Side-chain preferences of an antibody Fv against urease subunit beta

A lone histidine, set in a loop between a serine and a phenylalanine, marked the site studied on urease subunit beta from Haloquadratum walsbyi. Around it lay short strands, a pair of arginines and glycine-rich loops.

Target sequence: MSNITPGELIPADKPVEINADRETTSVTVENTGDRPSQVGSHFHFFETNPALSFDRKSAYGMRLDIPAGTAIRFEPGCEKDVDLVAIGGDRIVKGMGGLVNGELDADETREQAFERARNADYMEEQ

Starting Fv: VH: QVQLVQSGAEVKKPGSSVKVSCKASGYTITYDTIHWVRQAPGQGLEWMGEIVPRTGYTDYNQRFKGRVTITADESTSTAYMELSSLRSEDTAVYYCARQEQDELPPFDIWGQGTLVTVSS VL: DIVMTQTPLSLSVTPGQPASISCRSSQSLVDDDGFTFLHWYLQKPGQSPQLLIYEVSNRFSGVPDRFSGSGSGTDFTLKISRVEAEDVGVYYCMQDREGPITFGQGTKLEIK

In silico complex, binder last:
Amino acid sequence: MSNITPGELIPADKPVEINADRETTSVTVENTGDRPSQVGSHFHFFETNPALSFDRKSAYGMRLDIPAGTAIRFEPGCEKDVDLVAIGGDRIVKGMGGLVNGELDADETREQAFERARNADYMEEQ
Amino acid sequence: QVQLVQSGAEVKKPGSSVKVSCKASGYTITYDTIHWVRQAPGQGLEWMGEIVPRTGYTDYNQRFKGRVTITADESTSTAYMELSSLRSEDTAVYYCARQEQDELPPFDIWGQGTLVTVSS
Amino acid sequence: DIVMTQTPLSLSVTPGQPASISCRSSQSLVDDDGFTFLHWYLQKPGQSPQLLIYEVSNRFSGVPDRFSGSGSGTDFTLKISRVEAEDVGVYYCMQDREGPITFGQGTKLEIK
């Protein structure tokens, strides 16, 4: 989806700010599985492989704060601190882990995503 | 060695249905996305839909919505695509493909394809 | 739906010579986070498609370095610096920015 409004003229030579003013957080991630897990820069971190253990609720609406097109690899038993940043754009997520499929910022979407995550063992009930 | 192994070729009559299977070997498909893509003879690739087995999430190409149903069985690590109300133009090779959850590359592993021939 | 248009639809190349395939999308494939949802596949004769390049320019594991991708926004290019006999097949670009996922029409590469 284009972020340019009708009639708006934006000179191409202006600096592009990336990740400025977006919500950020850090989480400690442990890979509790027996296989490596690699998470790409665009992926909704809330929906990552359940073998990755971290404060999953705090990752809702967030992605890895790393250069676009890169990834972080989590080896089995590995524990890493990672920086997260709020997903940009229209904040609509579809697919991925199949937990959201909607507007991230809608309260009902968030509540349903948490319920789906619990039901699919991405996080504990509570 | 990770593989997607599909069911064998089928010959169907117009108006019937076909159900193609896609079994993961060497890993469990629970959290991956399994996609279905078809290719009519001499033609390009057409995406049909997807499923995430564990969450039950599905999405369909609107051109097939109402005729295509994608399901999965976690206990056998098998995804299925059923196409109903078959017509001659549904003659195609049907592929399943994986998008490993959390990984960058989409469709990194493809099944071998299943030829479905629809003829009277 | 995002329409993906490839040119040329057919290529005949002398071994050792370069090849170039263009892919144009009907709308931008880059999101606000800078991720570009453009990928390239090769379908060799009688085989399933295989991933070559993901996210414009990243070669998938095992893909020779004679393959490279470039482009931005709506215009993308796959280049083969020196074509070899094993490169014969049909090349597809694909976008997964918006559903439905769509492919280009394919470019058939042949050796002359």

All structures and effects described here were computed, and none was measured by experiment. Binder residues carry the prefix HC (heavy chain) or LC (light chain), unprefixed residues belong to the target, and numbering runs sequentially along each chain. Each step was built on and compared with the incumbent, the best design up to that point.

1. For HC R54L, the prediction was a neutral change. In CDR-H2, the arginine had formed a salt bridge with target D121 and a hydrogen bond to the backbone of A120. Leucine gave these up and rested against P50 and Y122, so nonpolar contact may have offset the polar losses. The starting design remained the incumbent.

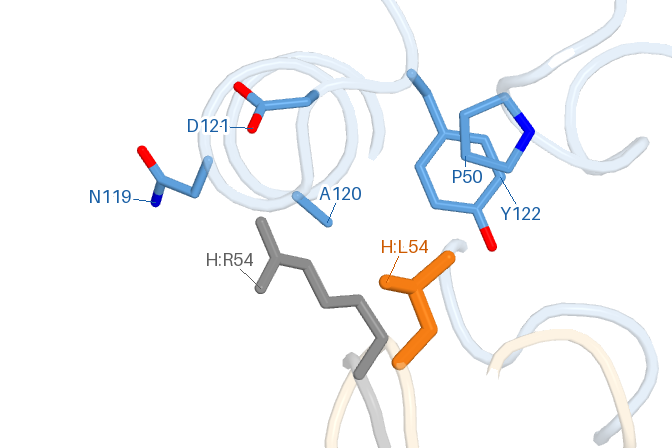
HC R54L near target P50, A120, D121 and Y122, with the old side chain gray, the new one orange and target residues blue. Dashes in these pictures mark polar contacts in a single prediction; the text follows the consensus of the predictions, so the two can differ.

2. Were the binder to take on LC F35D and LC E98L, the models indicated, binding would improve slightly. The CDR-L1 phenylalanine had lain against target H42 and G69. Aspartate kept the H42 contact, reached A68, and hydrogen-bonded to S41 and the G69 backbone. LC 98, in CDR-L3, made no steady contact before or after, so the new bonds were the likelier cause, although neither mutation was tested alone. Both were carried forward.

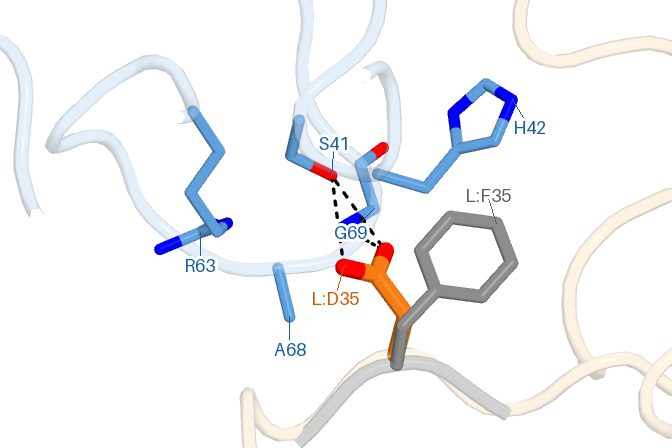
LC F35D among target S41, H42, R63, A68 and G69.

3. The HC Q101T and HC D102E variant was predicted to bind worse and was dropped. In CDR-H3, the glutamine had hydrogen-bonded to target Y122 and the E47 backbone, whereas the shorter threonine only grazed Q38 and F43. Glutamate preserved the aspartate's bonds to the G40 and N49 backbones, which suggested lost reach at HC 101 without clearing the other mutation.

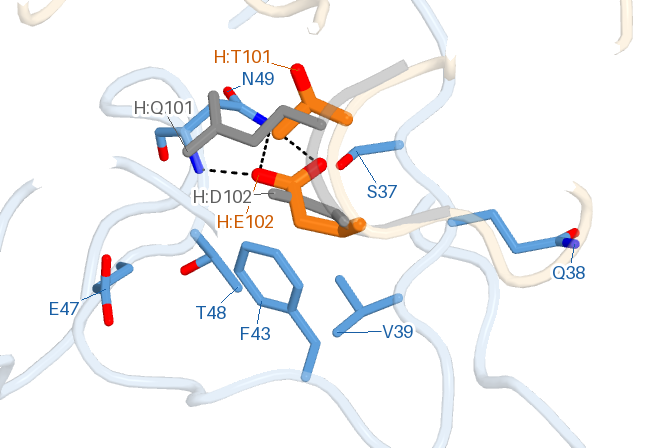
HC Q101T and HC D102E beside target Q38, V39, F43, E47 and N49.

4. For HC Y31D with LC E55N, the computed result was a setback. The CDR-H1 tyrosine had leaned on target P50 and Y122 while bonding to the A120 backbone. Aspartate scarcely reached this patch, and HC Q101 lost its hydrogen bonds as well. LC 55, in CDR-L2, was peripheral in either form, so removal of the ring probably mattered more.

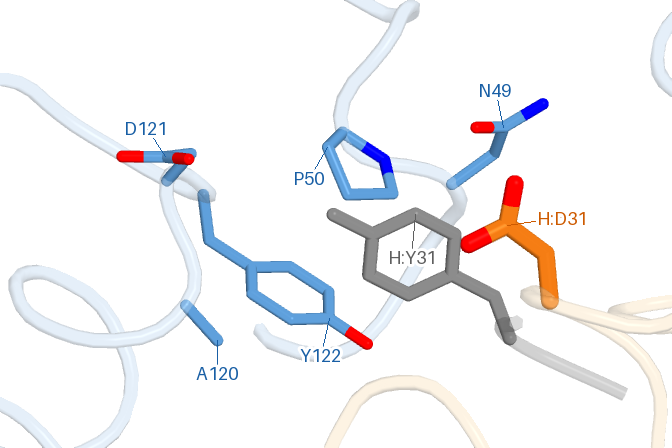
HC Y31D near target N49, P50, A120 and Y122.

5. Were HC T55Y and LC D33F adopted, the expected result would be a large loss of binding. The CDR-H2 threonine had bonded to the backbone of target G97, and the CDR-L1 aspartate had paired with R22 and bonded to the G88 backbone. The variant could not be placed reliably on the target, so its contacts offered no explanation, though bulky rings may have fitted these polar positions poorly.

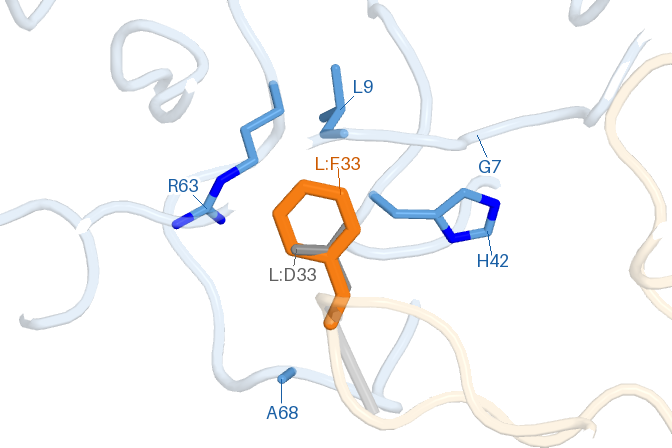
LC D33F, with the old binder laid onto the new pose, near target G7, L9, H42, R63 and A68.

6. The HC R54Y and HC D102Q variant showed neither gain nor loss in predicted binding and was not retained. Tyrosine exchanged the salt bridge to target D121 for contact with L99 and Y122 and a bond to the R116 backbone. Glutamine added hydrogen bonds to S37, the N49 side chain and the Q38 backbone. However, HC Y31 lost its hold on A120 and Y122, perhaps cancelling these additions.

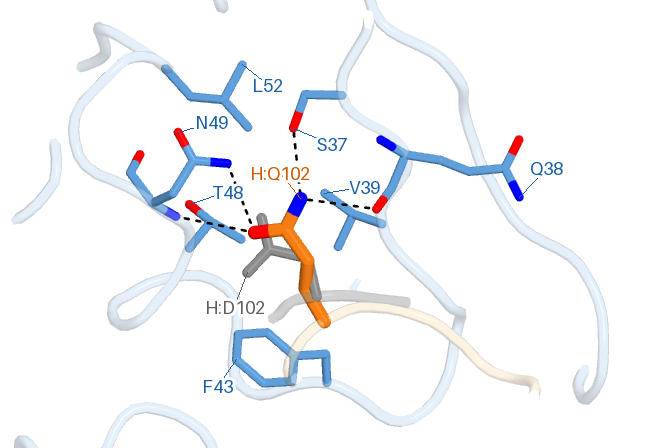
HC D102Q among target S37, Q38, V39, F43 and N49.

7. For HC D102E with the reversion LC D35F, the prediction was a setback. Glutamate again kept the aspartate's principal contacts. The restored phenylalanine touched target S41, H42, R63 and A68 but could not hydrogen-bond to S41 or G69. That loss was a plausible cause, although the bond from HC Y31 to A120 and the salt bridge from HC R54 to D121 also disappeared.

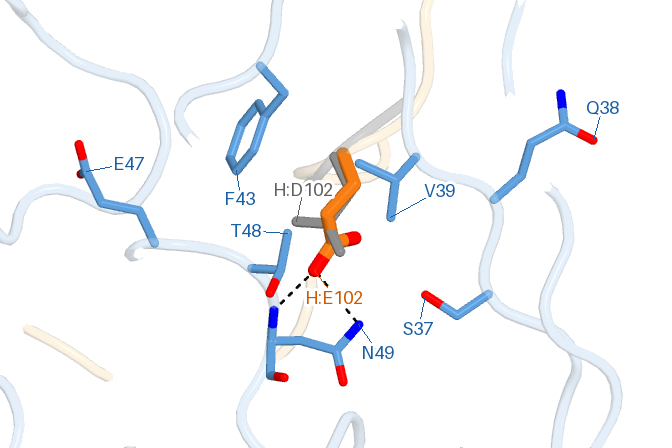
HC D102E beside target V39, F43, T48 and N49.

8. Had the binder taken on HC Y27D and LC D33Q, its modelled binding would have fallen sharply. The new CDR-H1 aspartate formed a salt bridge with target R35, which the tyrosine had only brushed. Glutamine at LC 33 hydrogen-bonded to R22, R63 and the G88 backbone but lacked the former salt bridge, suggesting that neutral bonds could not replace charge there. HC R98 also came close to the like-charged R35, and HC Q101 lost its bonds to E47 and Y122.

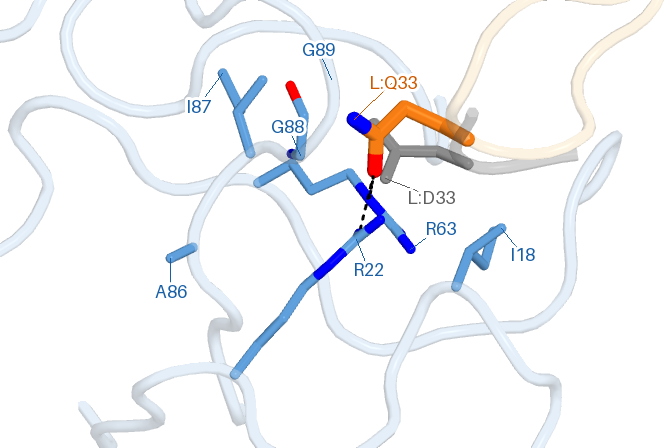
LC D33Q near target R22, R63, I87 and G88.

9. The HC R54I and HC Q101N variant was computed to bind about as well as the incumbent, which stayed in place. Isoleucine kept contact with target A120 but not the D121 salt bridge. Asparagine remained against F43 and bonded to the M96 backbone instead of E47 and Y122. Together with steps 1 and 6, this implied that the charge at HC 54 was dispensable.

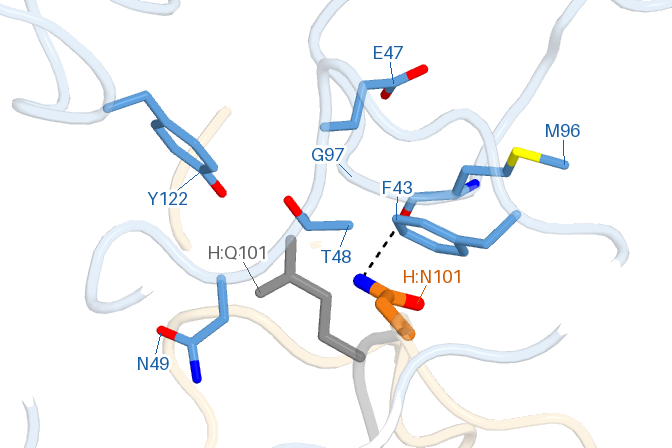
HC Q101N among target F43, E47, M96 and Y122.

10. For HC E103Y with LC D35R, the models gave a large setback. In CDR-H3, tyrosine reproduced the glutamate's contact and hydrogen bond with target Q38. Arginine retained only H42, forfeiting the bonds to S41 and G69. A long, positive side chain so near R63 was probably unfavorable, though the lost charge at HC 103 may have contributed.

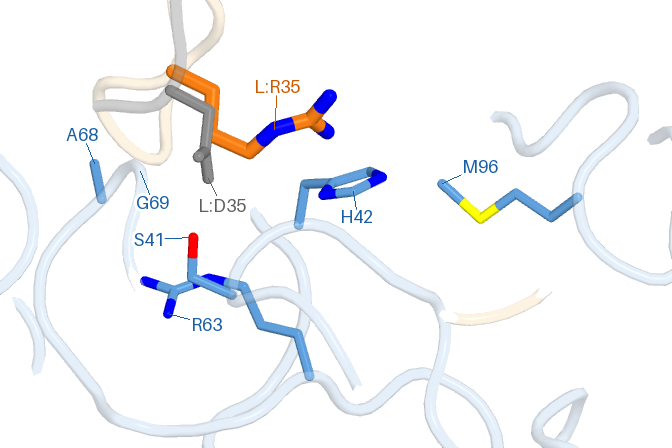
LC D35R near target S41, H42, R63 and G69.

11. Were HC L104P and LC D35F introduced together, the predicted result would be a loss of binding. The CDR-H3 leucine had spanned target G40, H42, G69 and T70, of which proline kept only G40. Phenylalanine again removed the bonds to S41 and G69, and HC Q101 lost those to E47 and Y122. The parallel with step 7 pointed toward the reversion.

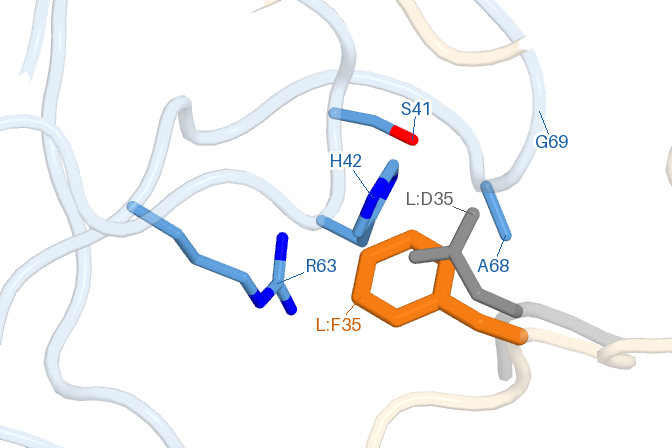
LC D35F among target S41, H42, R63, A68 and G69.

12. The HC D102N and HC L104P variant was predicted to bind better and became the incumbent. Asparagine kept the bonds to the target G40 and N49 backbones and added others to S37 and the Q38 backbone. Unlike a carboxylate, its amide can donate hydrogen bonds, which may have suited this strand. Proline traded the leucine's contacts for Q38, while HC E103 gained a bond to that residue's backbone. Proline may have steadied the loop, but its share could not be separated.

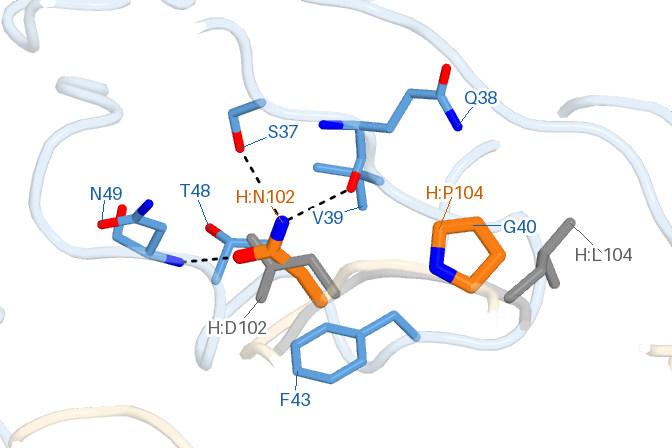
HC D102N and HC L104P beside target S37, Q38, V39, G40 and N49.

13. For HC E100Y with LC D33S, the computed outcome was a severe setback. In this incumbent, the CDR-H3 glutamate formed a salt bridge with target R35, and LC D33 formed one with R63. Tyrosine merely skimmed P36, while serine touched R63 without pairing with it or bonding to G88. Either loss of an acid facing an arginine could have driven the decline.

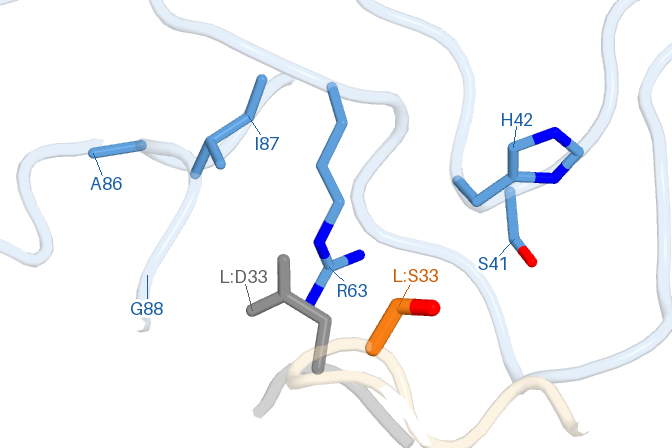
LC D33S near target R63, I87 and G88.

14. Had the binder acquired HC N102G and LC F37Y, its predicted binding would have weakened. Glycine kept the main-chain bond to target G40 but lost the asparagine's other hydrogen bonds and its fit against V39, F43 and T48. Either ring at LC 37, in CDR-L1, lay against H42, so the missing asparagine side chain was the likelier cause.

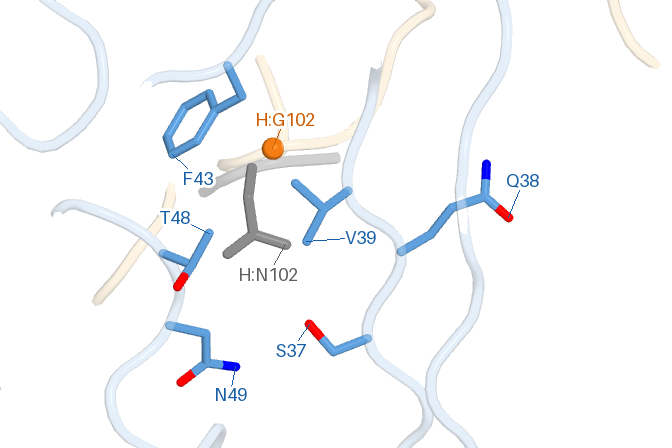
HC N102G among target S37, Q38, V39, F43, T48 and N49.

15. The HC E100T and LC D35G variant was expected to bind far worse and was discarded. Threonine lost the salt bridge to target R35 and found no lasting replacement. Glycine gave up S41, H42 and G69, leaving only a faint contact with A68. Little changed elsewhere, so these local losses probably accounted for the result, in unknown proportions.

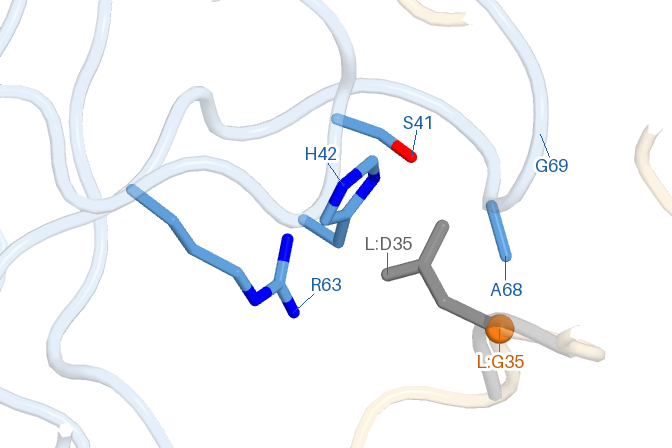
LC D35G near target S41, H42, A68 and G69.

16. For LC V56I, the prediction was a slight improvement, and the mutation was carried forward. Neither valine nor isoleucine at this CDR-L2 position engaged the target steadily, so the contacts did not explain the gain.

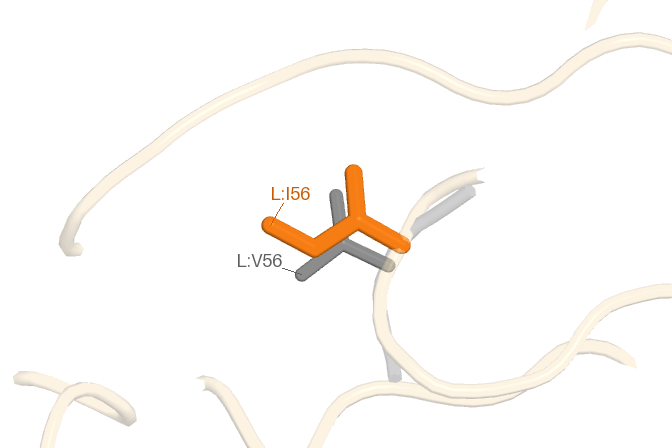
LC V56I, with no target residue close enough to be drawn.

17. Were the binder to take on LC D33A and LC D35H, the modelled result would be a large loss of binding. Alanine still touched target R63 but lost the salt bridges to R22 and R63 and the bond to G88. Histidine preserved the aspartate's bonds to S41 and G69. The contacts therefore implicated LC 33, although both positions lost their charge and HC Y31 also slipped from A120 and Y122.

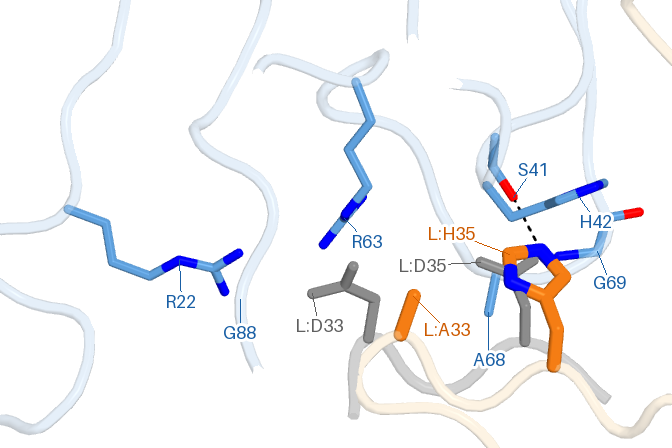
LC D33A and LC D35H among target R22, S41, H42, R63, G69 and G88.

The best design was the incumbent from step 16, which carried HC D102N, HC L104P, LC F35D, LC V56I and LC E98L. It was predicted to bind far better than the starting Fv, and its interface was modelled with confidence.

Final Fv: VH: QVQLVQSGAEVKKPGSSVKVSCKASGYTITYDTIHWVRQAPGQGLEWMGEIVPRTGYTDYNQRFKGRVTITADESTSTAYMELSSLRSEDTAVYYCARQEQNEPPPFDIWGQGTLVTVSS VL: DIVMTQTPLSLSVTPGQPASISCRSSQSLVDDDGDTFLHWYLQKPGQSPQLLIYEISNRFSGVPDRFSGSGSGTDFTLKISRVEAEDVGVYYCMQDRLGPITFGQGTKLEIK

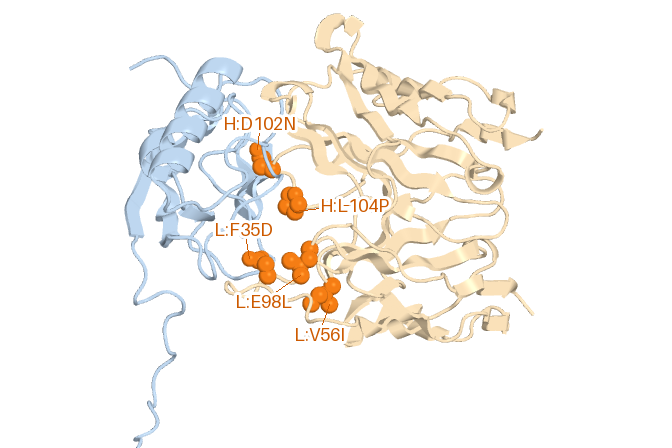
The whole final complex, with the target pale blue, the binder pale orange and side chains that differ from the start as orange spheres.

Although most mutations were tested in pairs, the predictions consistently favored an acidic CDR-L1. Aspartate at LC 33 faced target R22 and R63, and every variant that replaced it fared far worse. Aspartate at LC 35 bonded to S41 and the G69 backbone, beside an aromatic LC 37 resting on H42.

In CDR-H3, the models favored asparagine at HC 102, bonded along the target strand from S37 to G40, in combination with proline at HC 104. An amide at HC 101 appeared useful, as did glutamate at HC 100 and HC 103, although the salt bridge from HC 100 to R35 was not among the final contacts. Tyrosine at HC 31 covered P50 and Y122, while HC T55 and HC Y57 lined the glycine-rich loop around G98. HC 54 was permissive, accepting leucine alone and isoleucine or tyrosine in paired changes.

The predictions argued against removing the acids that faced target arginines, placing phenylalanine, arginine or glycine at LC 35, and shortening HC 31, HC 101 or HC 102 so far that their side chains no longer reached a hydrogen-bonding partner.